The target here is a NIPSNAP domain-containing protein from Actinomycetes, possibly one domain of a longer chain. Its sequence is: MRTYELRAYTLSSREAFDSYRTVHYPRHPTGFAHHGVGLHGLWTAQDGSLVLYALVSYAEGEDPEKVAERFMRSAEFQADMAGFDPSTIVDVTTTRFKPSAGSPLL

The site is a strip of the target's surface that mixes greasy and charged residues. A helical stretch supplies E65, A68, E69, M72, R73, A75, F77 and Q78, with M81 and P86 a little further along. Beside it, strands offer R7, D91, V92 and T94, and a loop adds I89.

The binder is a minibinder of 71 residues, built as three helices. Helix 1 and helix 3 do most of the touching. It starts as: MEEEAAKIFEKAKKLVKKVLKKFGIESFGDKKKIRAYKKKIKKEAIKEAREEGFSKDEMKMLYFVLLFLMK

Folding the sequences together gives this model.
């Protein structure tokens, strides 16, 4: 079973939010796949808050912290984030899940 | 390119580890202590990186390390 993780990224401005959401985050799937990370969805808050929600997964048996570190260390991560100012990300929260029987995501 | 990217990451990670030790935190795994001092750790890491003359790319990586390895 894969480990799933819902990430919530809060951005400091509409401009940073739009850039992160539409330019930089959509670059990640290629590098994610090379590191065994799946991207399953990107969502915005219905209340209009500047929060990007991403559901990702990690390959079975992988330590999510080590996988994230390996990706951040890579040239792929740095290319994905070229032109983005990370000081505009004011908060990141995560929740991790294991699939329940019958889930369409296993 | 991979070697340069890795060098920038390792420099930023090394600086944050040094700052963590100043707060009595031995590893990124001590989530409770990190959460308790998160604002102070961030402030100190940015200050020290600027004093050490981190480049623009190194400062960007420092911010990512502070966000993602310390969450």
């Amino acid at each position: 079973m894969r480990t799933y993780e819902l990430r919530a990224y809060t951005l400091s401005s509409r401009e940073a939010f739009d850039s992160y959401r539409t330019v930089h985050y959509p670059r990640h799937p290629t590098g994610f796949a090379h590191h065994g990370v799946g991207l399953h969805g990107l969502w915005t808050a219905q209340d209009g808050s500047l929060v990007l929600y991403a559901l990702v997964s990690y390959a079975e048996g992988e330590d999510p912290e080590k996988v994230a570190e390996r990706f951040m260390r890579s040239a792929e991560f740095q290319a994905d984030m070229a032109g983005f100012d990370p000081s505009t990300i004011v908060d990141v929260t995560t929740t991790r899940f294991k699939p329940s029987a019958g889930s369409p995501l296993l | 390119m991979e070697e340069e990217a890795a060098k920038i990451f390792e420099k930023a990670k090394k600086l944050v580890k040094k700052v963590l030790k100043k707060f009595g935190i031995e590893s990124f795994g001590d989530k409770k202590k990190i959460r308790a001092y998160k604002k102070k750790i961030k402030k100190e890491a940015i200050k020290e990186a600027r004093e050490e003359g981190f480049s623009k790319d190194e400062m960007k990586m420092l911010y990512f390390v502070l966000l993602f390895l310390m969450k």

The structures and the changes in binding are all computed: each outcome reflects how favorably a structure prediction model rates that variant's interface, and nothing here is measured. Each variant is built on the current lead, which is the starting design at first and is replaced only when a variant is predicted to do better.

Problem: Two neighbors on helix 1 change together, F9D and E10D. We are trying to decide which designs to keep, so may I ask whether this variant should be predicted to bind the target worse than the current lead?

Solution: Yes, much worse by prediction, so the lead stays. In the lead, F9 lies against the target's E69, M72 and R73, while E10 forms a salt bridge with R73. In the variant the model finds no reliable placement for either residue. A likely reason is that F9D puts a charge where a greasy ring had met M72, though the pair is tested together and neither substitution can be blamed alone.

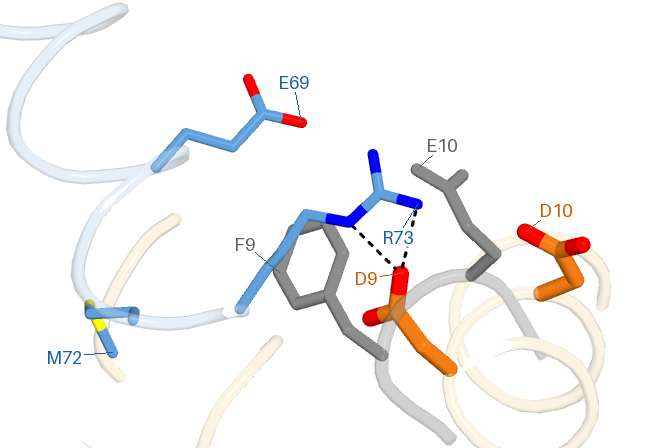
Close-up of F9D and E10D, with the old side chains in gray, the new ones in orange and the target's E69, M72 and R73 in blue. Dashes in these pictures mark polar contacts in a single prediction; the text goes by what most predictions agree on, which may be fewer bonds.

Problem: Now take I8V and K13L on helix 1, with L67M on helix 3. Kindly say what you would expect them to do to the predicted strength of binding, if anything.

Solution: Probably weaken it, and by a large margin; the lead is kept. K13 pairs its positive charge with the target's E69, and L13 can only rest against that residue. M67 actually touches more than L67 did, reaching D91 and V92 as well as I89. Elsewhere, E2 loses its hydrogen bond to the backbone of A75. The lost charge pair is a plausible contributor, but three substitutions share the result.

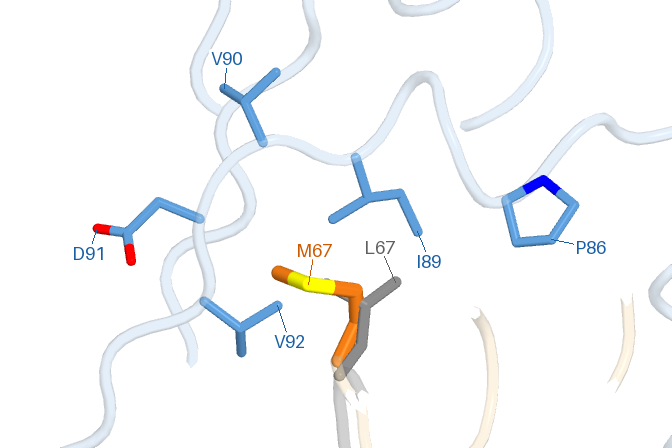
Close-up of L67M beside the target's P86, I89, V90, D91 and V92.

Problem: The next variant carries A5Q on helix 1, M61F on helix 3 and K71W in the tail after it. What consequence do these have for the predicted binding of the binder to the target?

Solution: Predicted binding becomes much weaker, and the lead does not change. The whole binder shifts on the target. Q5 scarcely meets Q78, where A5 had nestled on A75 and made a backbone hydrogen bond to Q78. F61 keeps Q78 but loses F77, and W71 leaves T94 for R7 and A68. Larger side chains at several contact points may be hard to fit without moving the binder, though the substitutions cannot be separated.

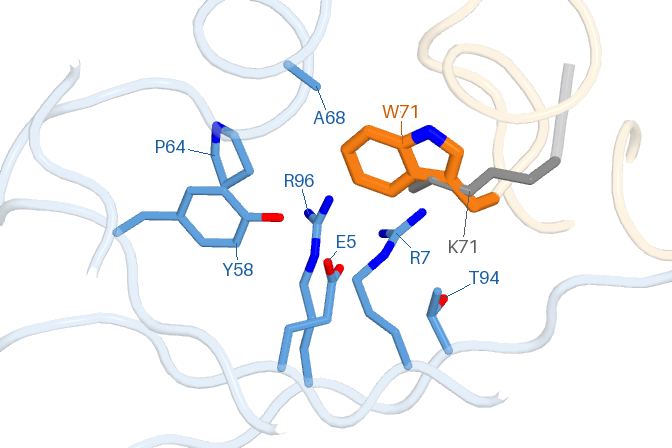
Close-up of K71W with the target's E5, R7, Y58, P64, A68, T94 and R96.

Problem: I8F on helix 1 is combined with L69D on helix 3. Is predicted binding to the target worse or better than the current lead's?

Solution: Worse, and by a lot in the model's view, so the variant is dropped. L69 sits on the target's E69 and M72. D69 loses M72 and is left facing E69, negative against negative, which probably counts against it. F8 gains no steady contact, and at the far end of helix 1, E2 loses its hydrogen bond to A75. I8F may still share the blame.

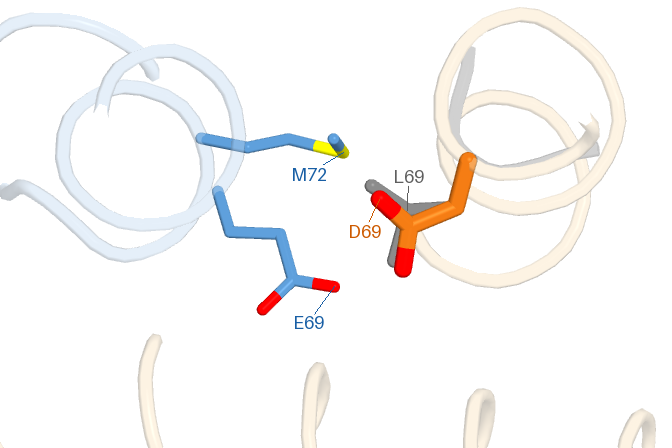
Close-up of L69D next to the target's E69 and M72.

Problem: A5S and E10D on helix 1 come with F68E on helix 3. Is the predicted binding of the binder to the target lower or higher after these substitutions?

Solution: Higher, by a clear step, so this variant becomes the current lead. F68 had packed against Y9, M72, F77 and V92. E68 gives up most of that but forms a salt bridge with the target's R7 while still touching M72. D10 keeps the salt bridge with R73 that E10 had, and S5 stays on A75 and also meets Q78. K71 now pairs with E5, and K38 with D91. Opposite charges meeting across the interface fit the gain, but no single substitution can claim it.

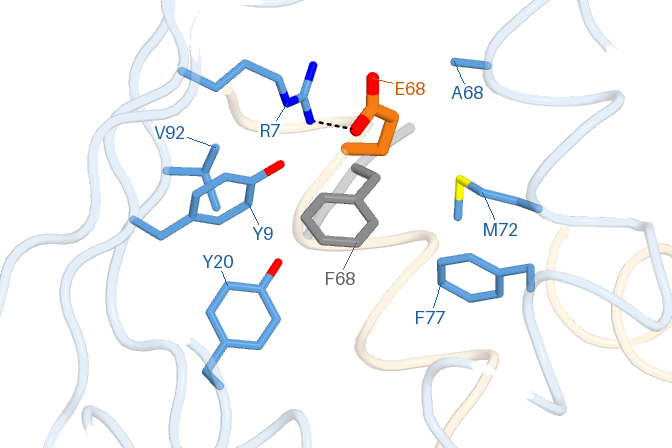
Close-up of F68E with the target's R7, Y9, Y20, A68, M72, F77 and V92.

Problem: Onto that lead go M1S, at the very start of the chain, and F64Y on helix 3. True or false: this variant is predicted to outperform the current lead in binding the target.

Solution: True, it is predicted to outperform it, and it takes over as the lead. The contacts do not show why. Y64 rests on the target's F77, M81 and P86 exactly as F64 did, and residue 1 hardly meets A75 either way. A few contacts even disappear, among them M61 with Q78 and the hydrogen bond from K60 to the backbone of M81. What can be said is that a tyrosine keeps the aromatic ring this greasy patch had before.

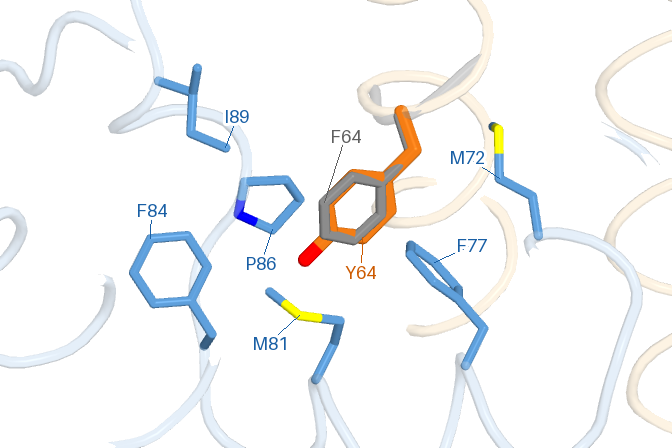
Close-up of F64Y with the target's M72, F77, M81, F84, P86 and I89.

Problem: K42R on helix 2 joins M70S and K71S at the end of the chain. We are again deciding what to keep, so may I ask whether this variant should be predicted to bind worse than the current lead?

Solution: No, about the same by prediction, and the lead is retained. K71 has a mixed position: it pairs with the target's E65 but sits close to two like charges, R7 and R96. S71 gives up both the attraction and the repulsion, stays on V92 and makes a backbone hydrogen bond to T94. Those losses may roughly cancel. R42 and S70 add only faint contacts.

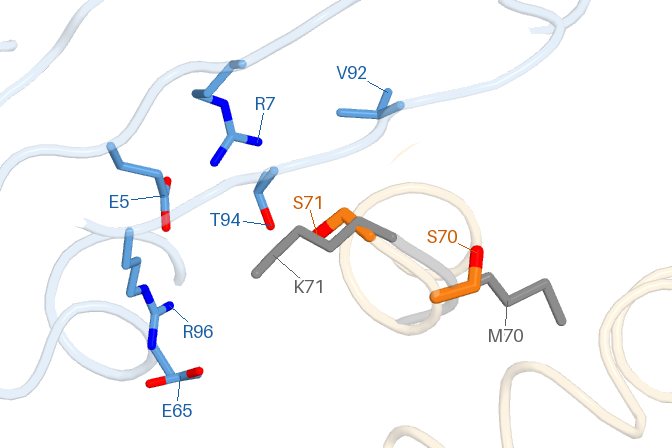
Close-up of M70S and K71S with the target's E5, R7, E65, V92, T94 and R96.

Problem: E2D and S5I sit on helix 1, and M61Q on helix 3. What would you expect them to do to the predicted strength of binding, if anything?

Solution: Probably weaken it severely, so the lead stands. M61 lies on the target's M72 and F77. Q61 swaps that packing for hydrogen bonds to Q78 and to the backbone of M72, perhaps a poor trade beside greasy neighbors. I5 touches more residues than S5 did, yet the backbone pairing between A6 and R73 disappears, as does the salt bridge from K71 to E65. More contact at one position does not rescue the whole.

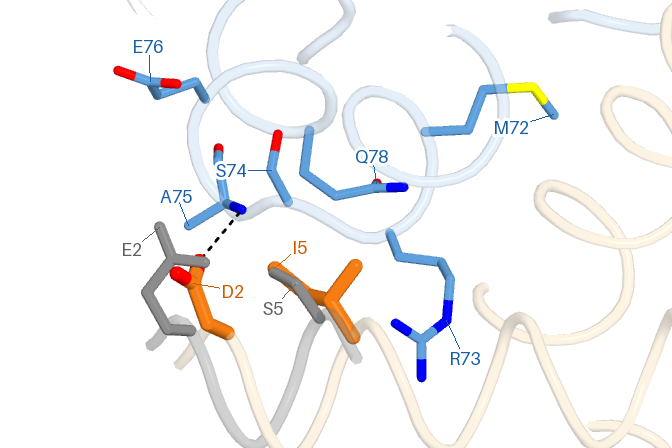
Close-up of E2D and S5I with the target's M72, R73, S74, A75, E76 and Q78.

Problem: D10S on helix 1 is paired with Y64Q on helix 3. What consequence does this have for predicted binding to the target?

Solution: Binding is predicted to become weaker, though not drastically, and the lead is kept. S10 has no charge to offer the target's R73, so that salt bridge is gone. Q64 still reaches F77 and P86 but lets go of M81. Losing a charge pair and an aromatic ring together plausibly explains the drop, without telling us which matters more.

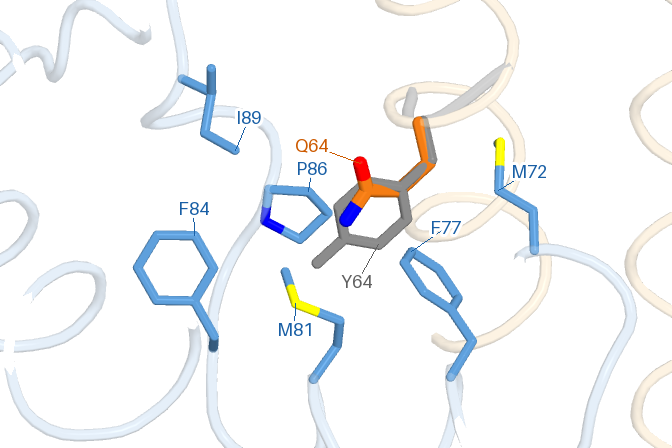
Close-up of Y64Q with the target's M72, F77, M81, F84, P86 and I89.

Problem: Consider S5Y and A6Q on helix 1 with K60W on helix 3. Is predicted binding worse or better than the lead's?

Solution: Worse, and heavily so by prediction; nothing is carried forward. This is surprising if you count only new contacts, since W60 spreads over the target's F77, Q78, M81 and P86 where K60 touched P86 alone. But M61 loses F77, A6's backbone pairing with R73 is missing in Q6, and K71 loses both E65 and V92. Perhaps the added bulk costs more at neighboring positions than it earns.

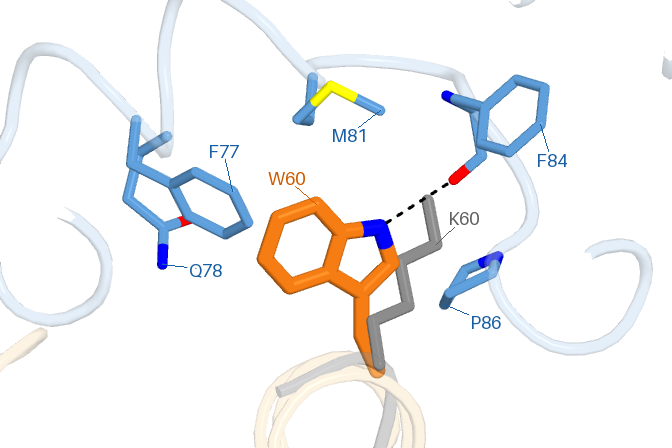
Close-up of K60W with the target's F77, Q78, M81, F84 and P86.

Problem: S1N at the start of the chain comes with Y64F on helix 3 and K71R in the tail. Is the predicted binding lower or higher after these substitutions?

Solution: Neither; it is predicted to be essentially the same, so the lead does not change. F64 meets the target's F77, M81 and P86 just as Y64 does. R71 keeps the positive charge, and with it both the salt bridge to E65 and the uneasy closeness to R7 and R96. N1 remains marginal. Like has replaced like, which suits a tie.

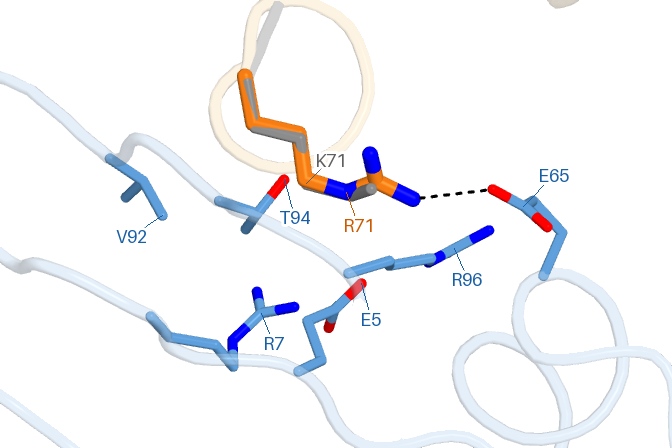
Close-up of K71R with the target's E5, R7, E65, V92, T94 and R96.

Problem: Two helix 3 residues change to arginine, Y64R and E68R. True or false: this variant is predicted to outperform the current lead.

Solution: False, it is predicted to underperform badly, and it is set aside. The model gives neither arginine a trustworthy position. In the lead, Y64 covers the target's F77, M81 and P86, while E68 pairs with R7. An arginine at 68 would bring a positive charge towards the positive R7, and one at 64 would bring charge to a greasy patch. Either could hurt, and the two are not separated.

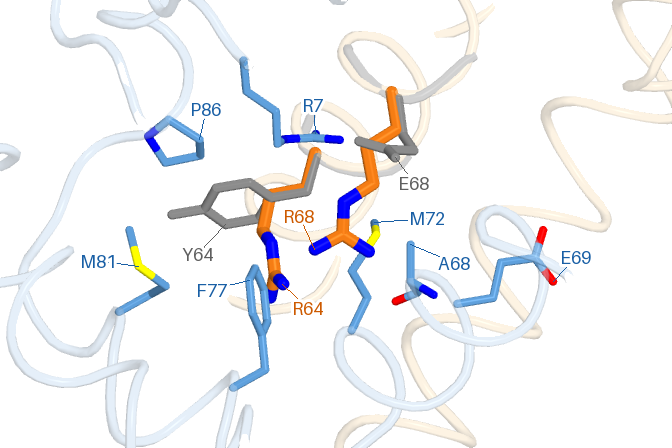
Close-up of Y64R and E68R, laid onto the earlier design's pose, with the target's R7, A68, E69, M72, F77, M81 and P86.

Problem: S5G and D10S on helix 1 are joined by L67K on helix 3. We are choosing what to keep, so may I ask whether this variant should be predicted to bind worse than the lead?

Solution: Yes, far worse by prediction, and the lead remains. G5 scarcely meets the target, S10 drops the salt bridge with R73, and A6 loses its contacts with R73 too. K67 still reaches I89 and V90, with a hydrogen bond to the backbone of I89, but it no longer touches V92. The weakened hold of helix 1 is a reasonable suspect, though L67K may add to it.

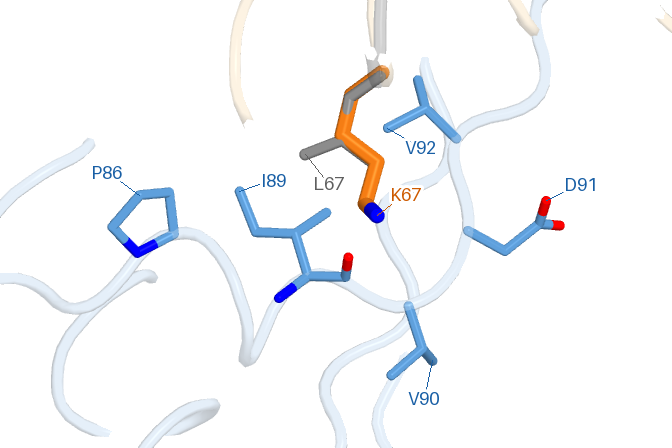
Close-up of L67K with the target's P86, I89, V90, D91 and V92.

Problem: S1D at the start of the chain is combined with Y63F and V65F on helix 3. What would you expect these to do to the predicted strength of binding?

Solution: Probably nothing; the variant is predicted to tie, and the lead is kept. F63 rests on the target's P86 and S87 as Y63 did, so the ring seems to be enough there. F65 brushes E69 and M72 only lightly, and D1 is as peripheral as S1.

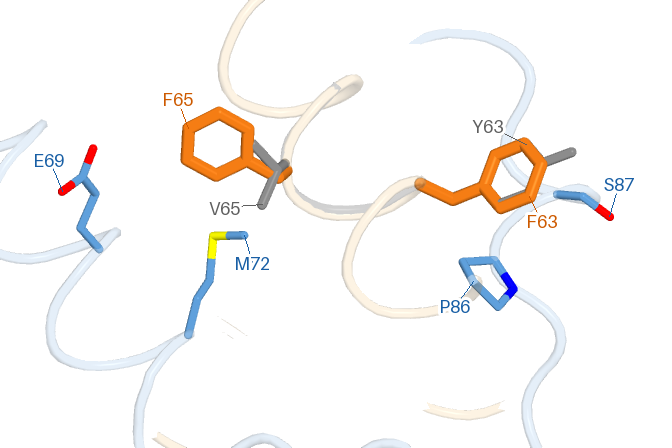
Close-up of Y63F and V65F with the target's E69, M72, P86 and S87.

Problem: S1G starts the chain, F9M sits on helix 1 and L67D on helix 3. What consequence do they have for predicted binding?

Solution: Binding is predicted to become far weaker, and the lead holds. None of the three new residues is placed with confidence. In the lead, F9 covers the target's E69, M72 and R73, and L67 covers I89 and V92. A negative charge at 67 would probably sit poorly against those last two greasy residues. M9 is still greasy, but has no ring, and its share of the loss is unknown.

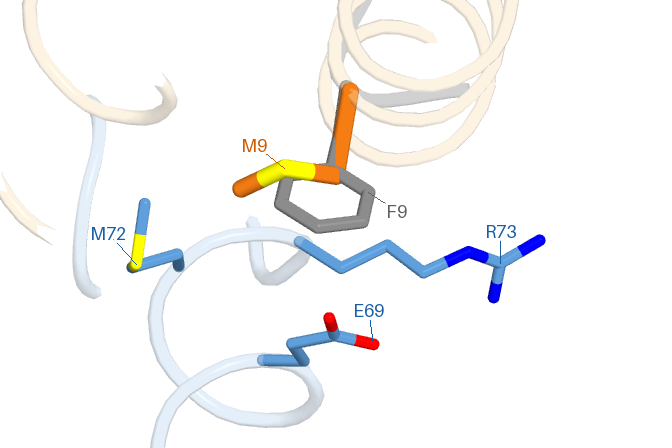
Close-up of F9M, laid onto the earlier design's pose, with the target's E69, M72 and R73.

Problem: S5Q and F9K on helix 1 go with M61S on helix 3. Is predicted binding to the target worse or better?

Solution: Worse, by a wide margin in the model's view, so the lead stays. K9 holds on only to the target's R73, which carries the same charge, and loses E69 and M72. S61 is too small to keep M61's contacts with M72 and F77. Q5 moves from A75 to Q78, and both A6 and D10 lose R73. Losing greasy contact on two helices is a likely cause, shared among the substitutions.

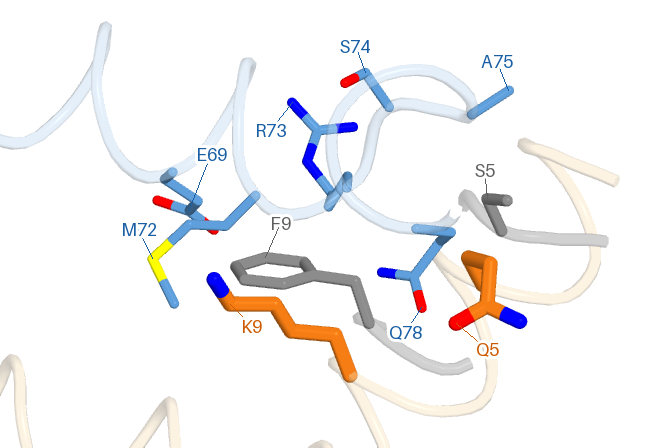
Close-up of S5Q and F9K with the target's E69, M72, R73, S74, A75 and Q78.

Problem: I8P on helix 1 is tried with Y64L on helix 3. Is the predicted binding lower or higher than the lead's?

Solution: Lower, by a plain but not extreme amount in prediction, and the lead is kept. L64 is greasy but has no ring; it stays on the target's F77 and P86 and loses M81. P8 touches as little as I8 did, yet nearby E2 loses A75 altogether. Proline generally sits badly inside a helix, so it may disturb helix 1, but Y64L could equally matter.

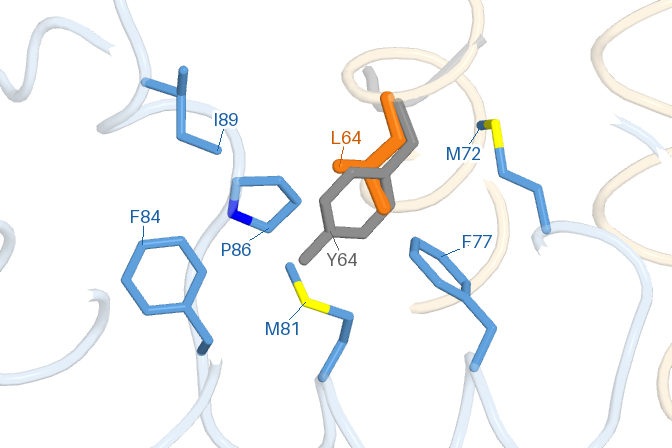
Close-up of Y64L with the target's M72, F77, M81, F84, P86 and I89.

Problem: Last come S5G and F9D on helix 1 with K71T in the tail. True or false: this variant is predicted to outperform the current lead.

Solution: False, it is predicted to fall far short, so the lead survives. D9 does gain a salt bridge with the target's R73, but it also faces the like charge of E69 and no longer touches M72. G5 loses A75, and A6 loses R73. T71 keeps V92 and T94 without the pairing to E65. One new salt bridge apparently does not repay the rest, though the three changes arrive together.

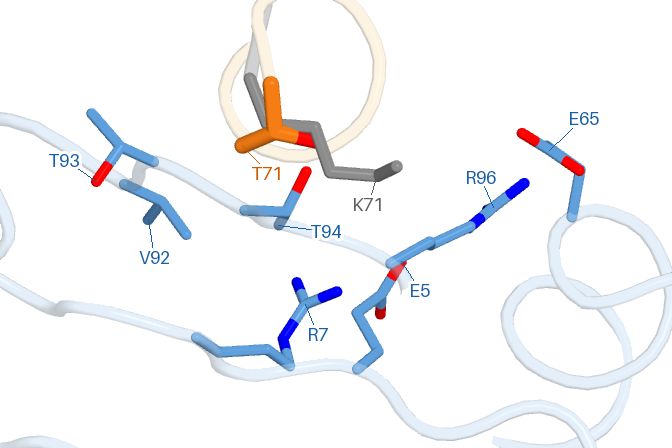
Close-up of K71T with the target's E5, R7, E65, V92, T93, T94 and R96.

The best design overall is therefore the lead set by the M1S and F64Y variant. It differs from the start by M1S, A5S, E10D, F64Y and F68E, and is predicted to bind better than the start: SEEESAKIFDKAKKLVKKVLKKFGIESFGDKKKIRAYKKKIKKEAIKEAREEGFSKDEMKMLYYVLLELMK

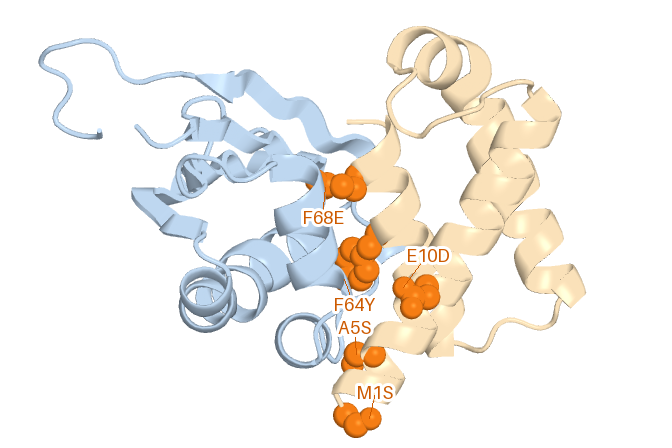
The whole final complex, with the target in pale blue, the binder in pale orange and the side chains that differ from the start as orange spheres.

What, then, does this target want from a binder? The predictions favor a greasy core edged with well-placed charges. On helix 1, they favor phenylalanine at 9, against M72 and its neighbors: every variant with aspartate, methionine or lysine there falls far behind, always in company with other changes. Position 5 seems to want something small, alanine or serine, but not glycine; bulkier residues appear only in much weaker variants. An acid at 10 suits R73, and a lysine at 13 suits E69.

On helix 3, an aromatic residue at 64 is the best-supported choice for F77, M81 and P86, with tyrosine and phenylalanine close to interchangeable. An aromatic at 63 also serves. Methionine at 61 and leucine at 67 and 69 are worth keeping, since each replacement tried comes with a large predicted loss. Glutamate at 68 answers R7, where arginine is a poor prospect. Position 71 is forgiving: lysine, arginine and serine come out about level.

What to avoid is charge against the greasy patch, like charges facing E69 or R7, and bulk added simply to gain contacts. Because nearly every variant mixes several substitutions, treat these as leanings of the predictions, best checked one substitution at a time.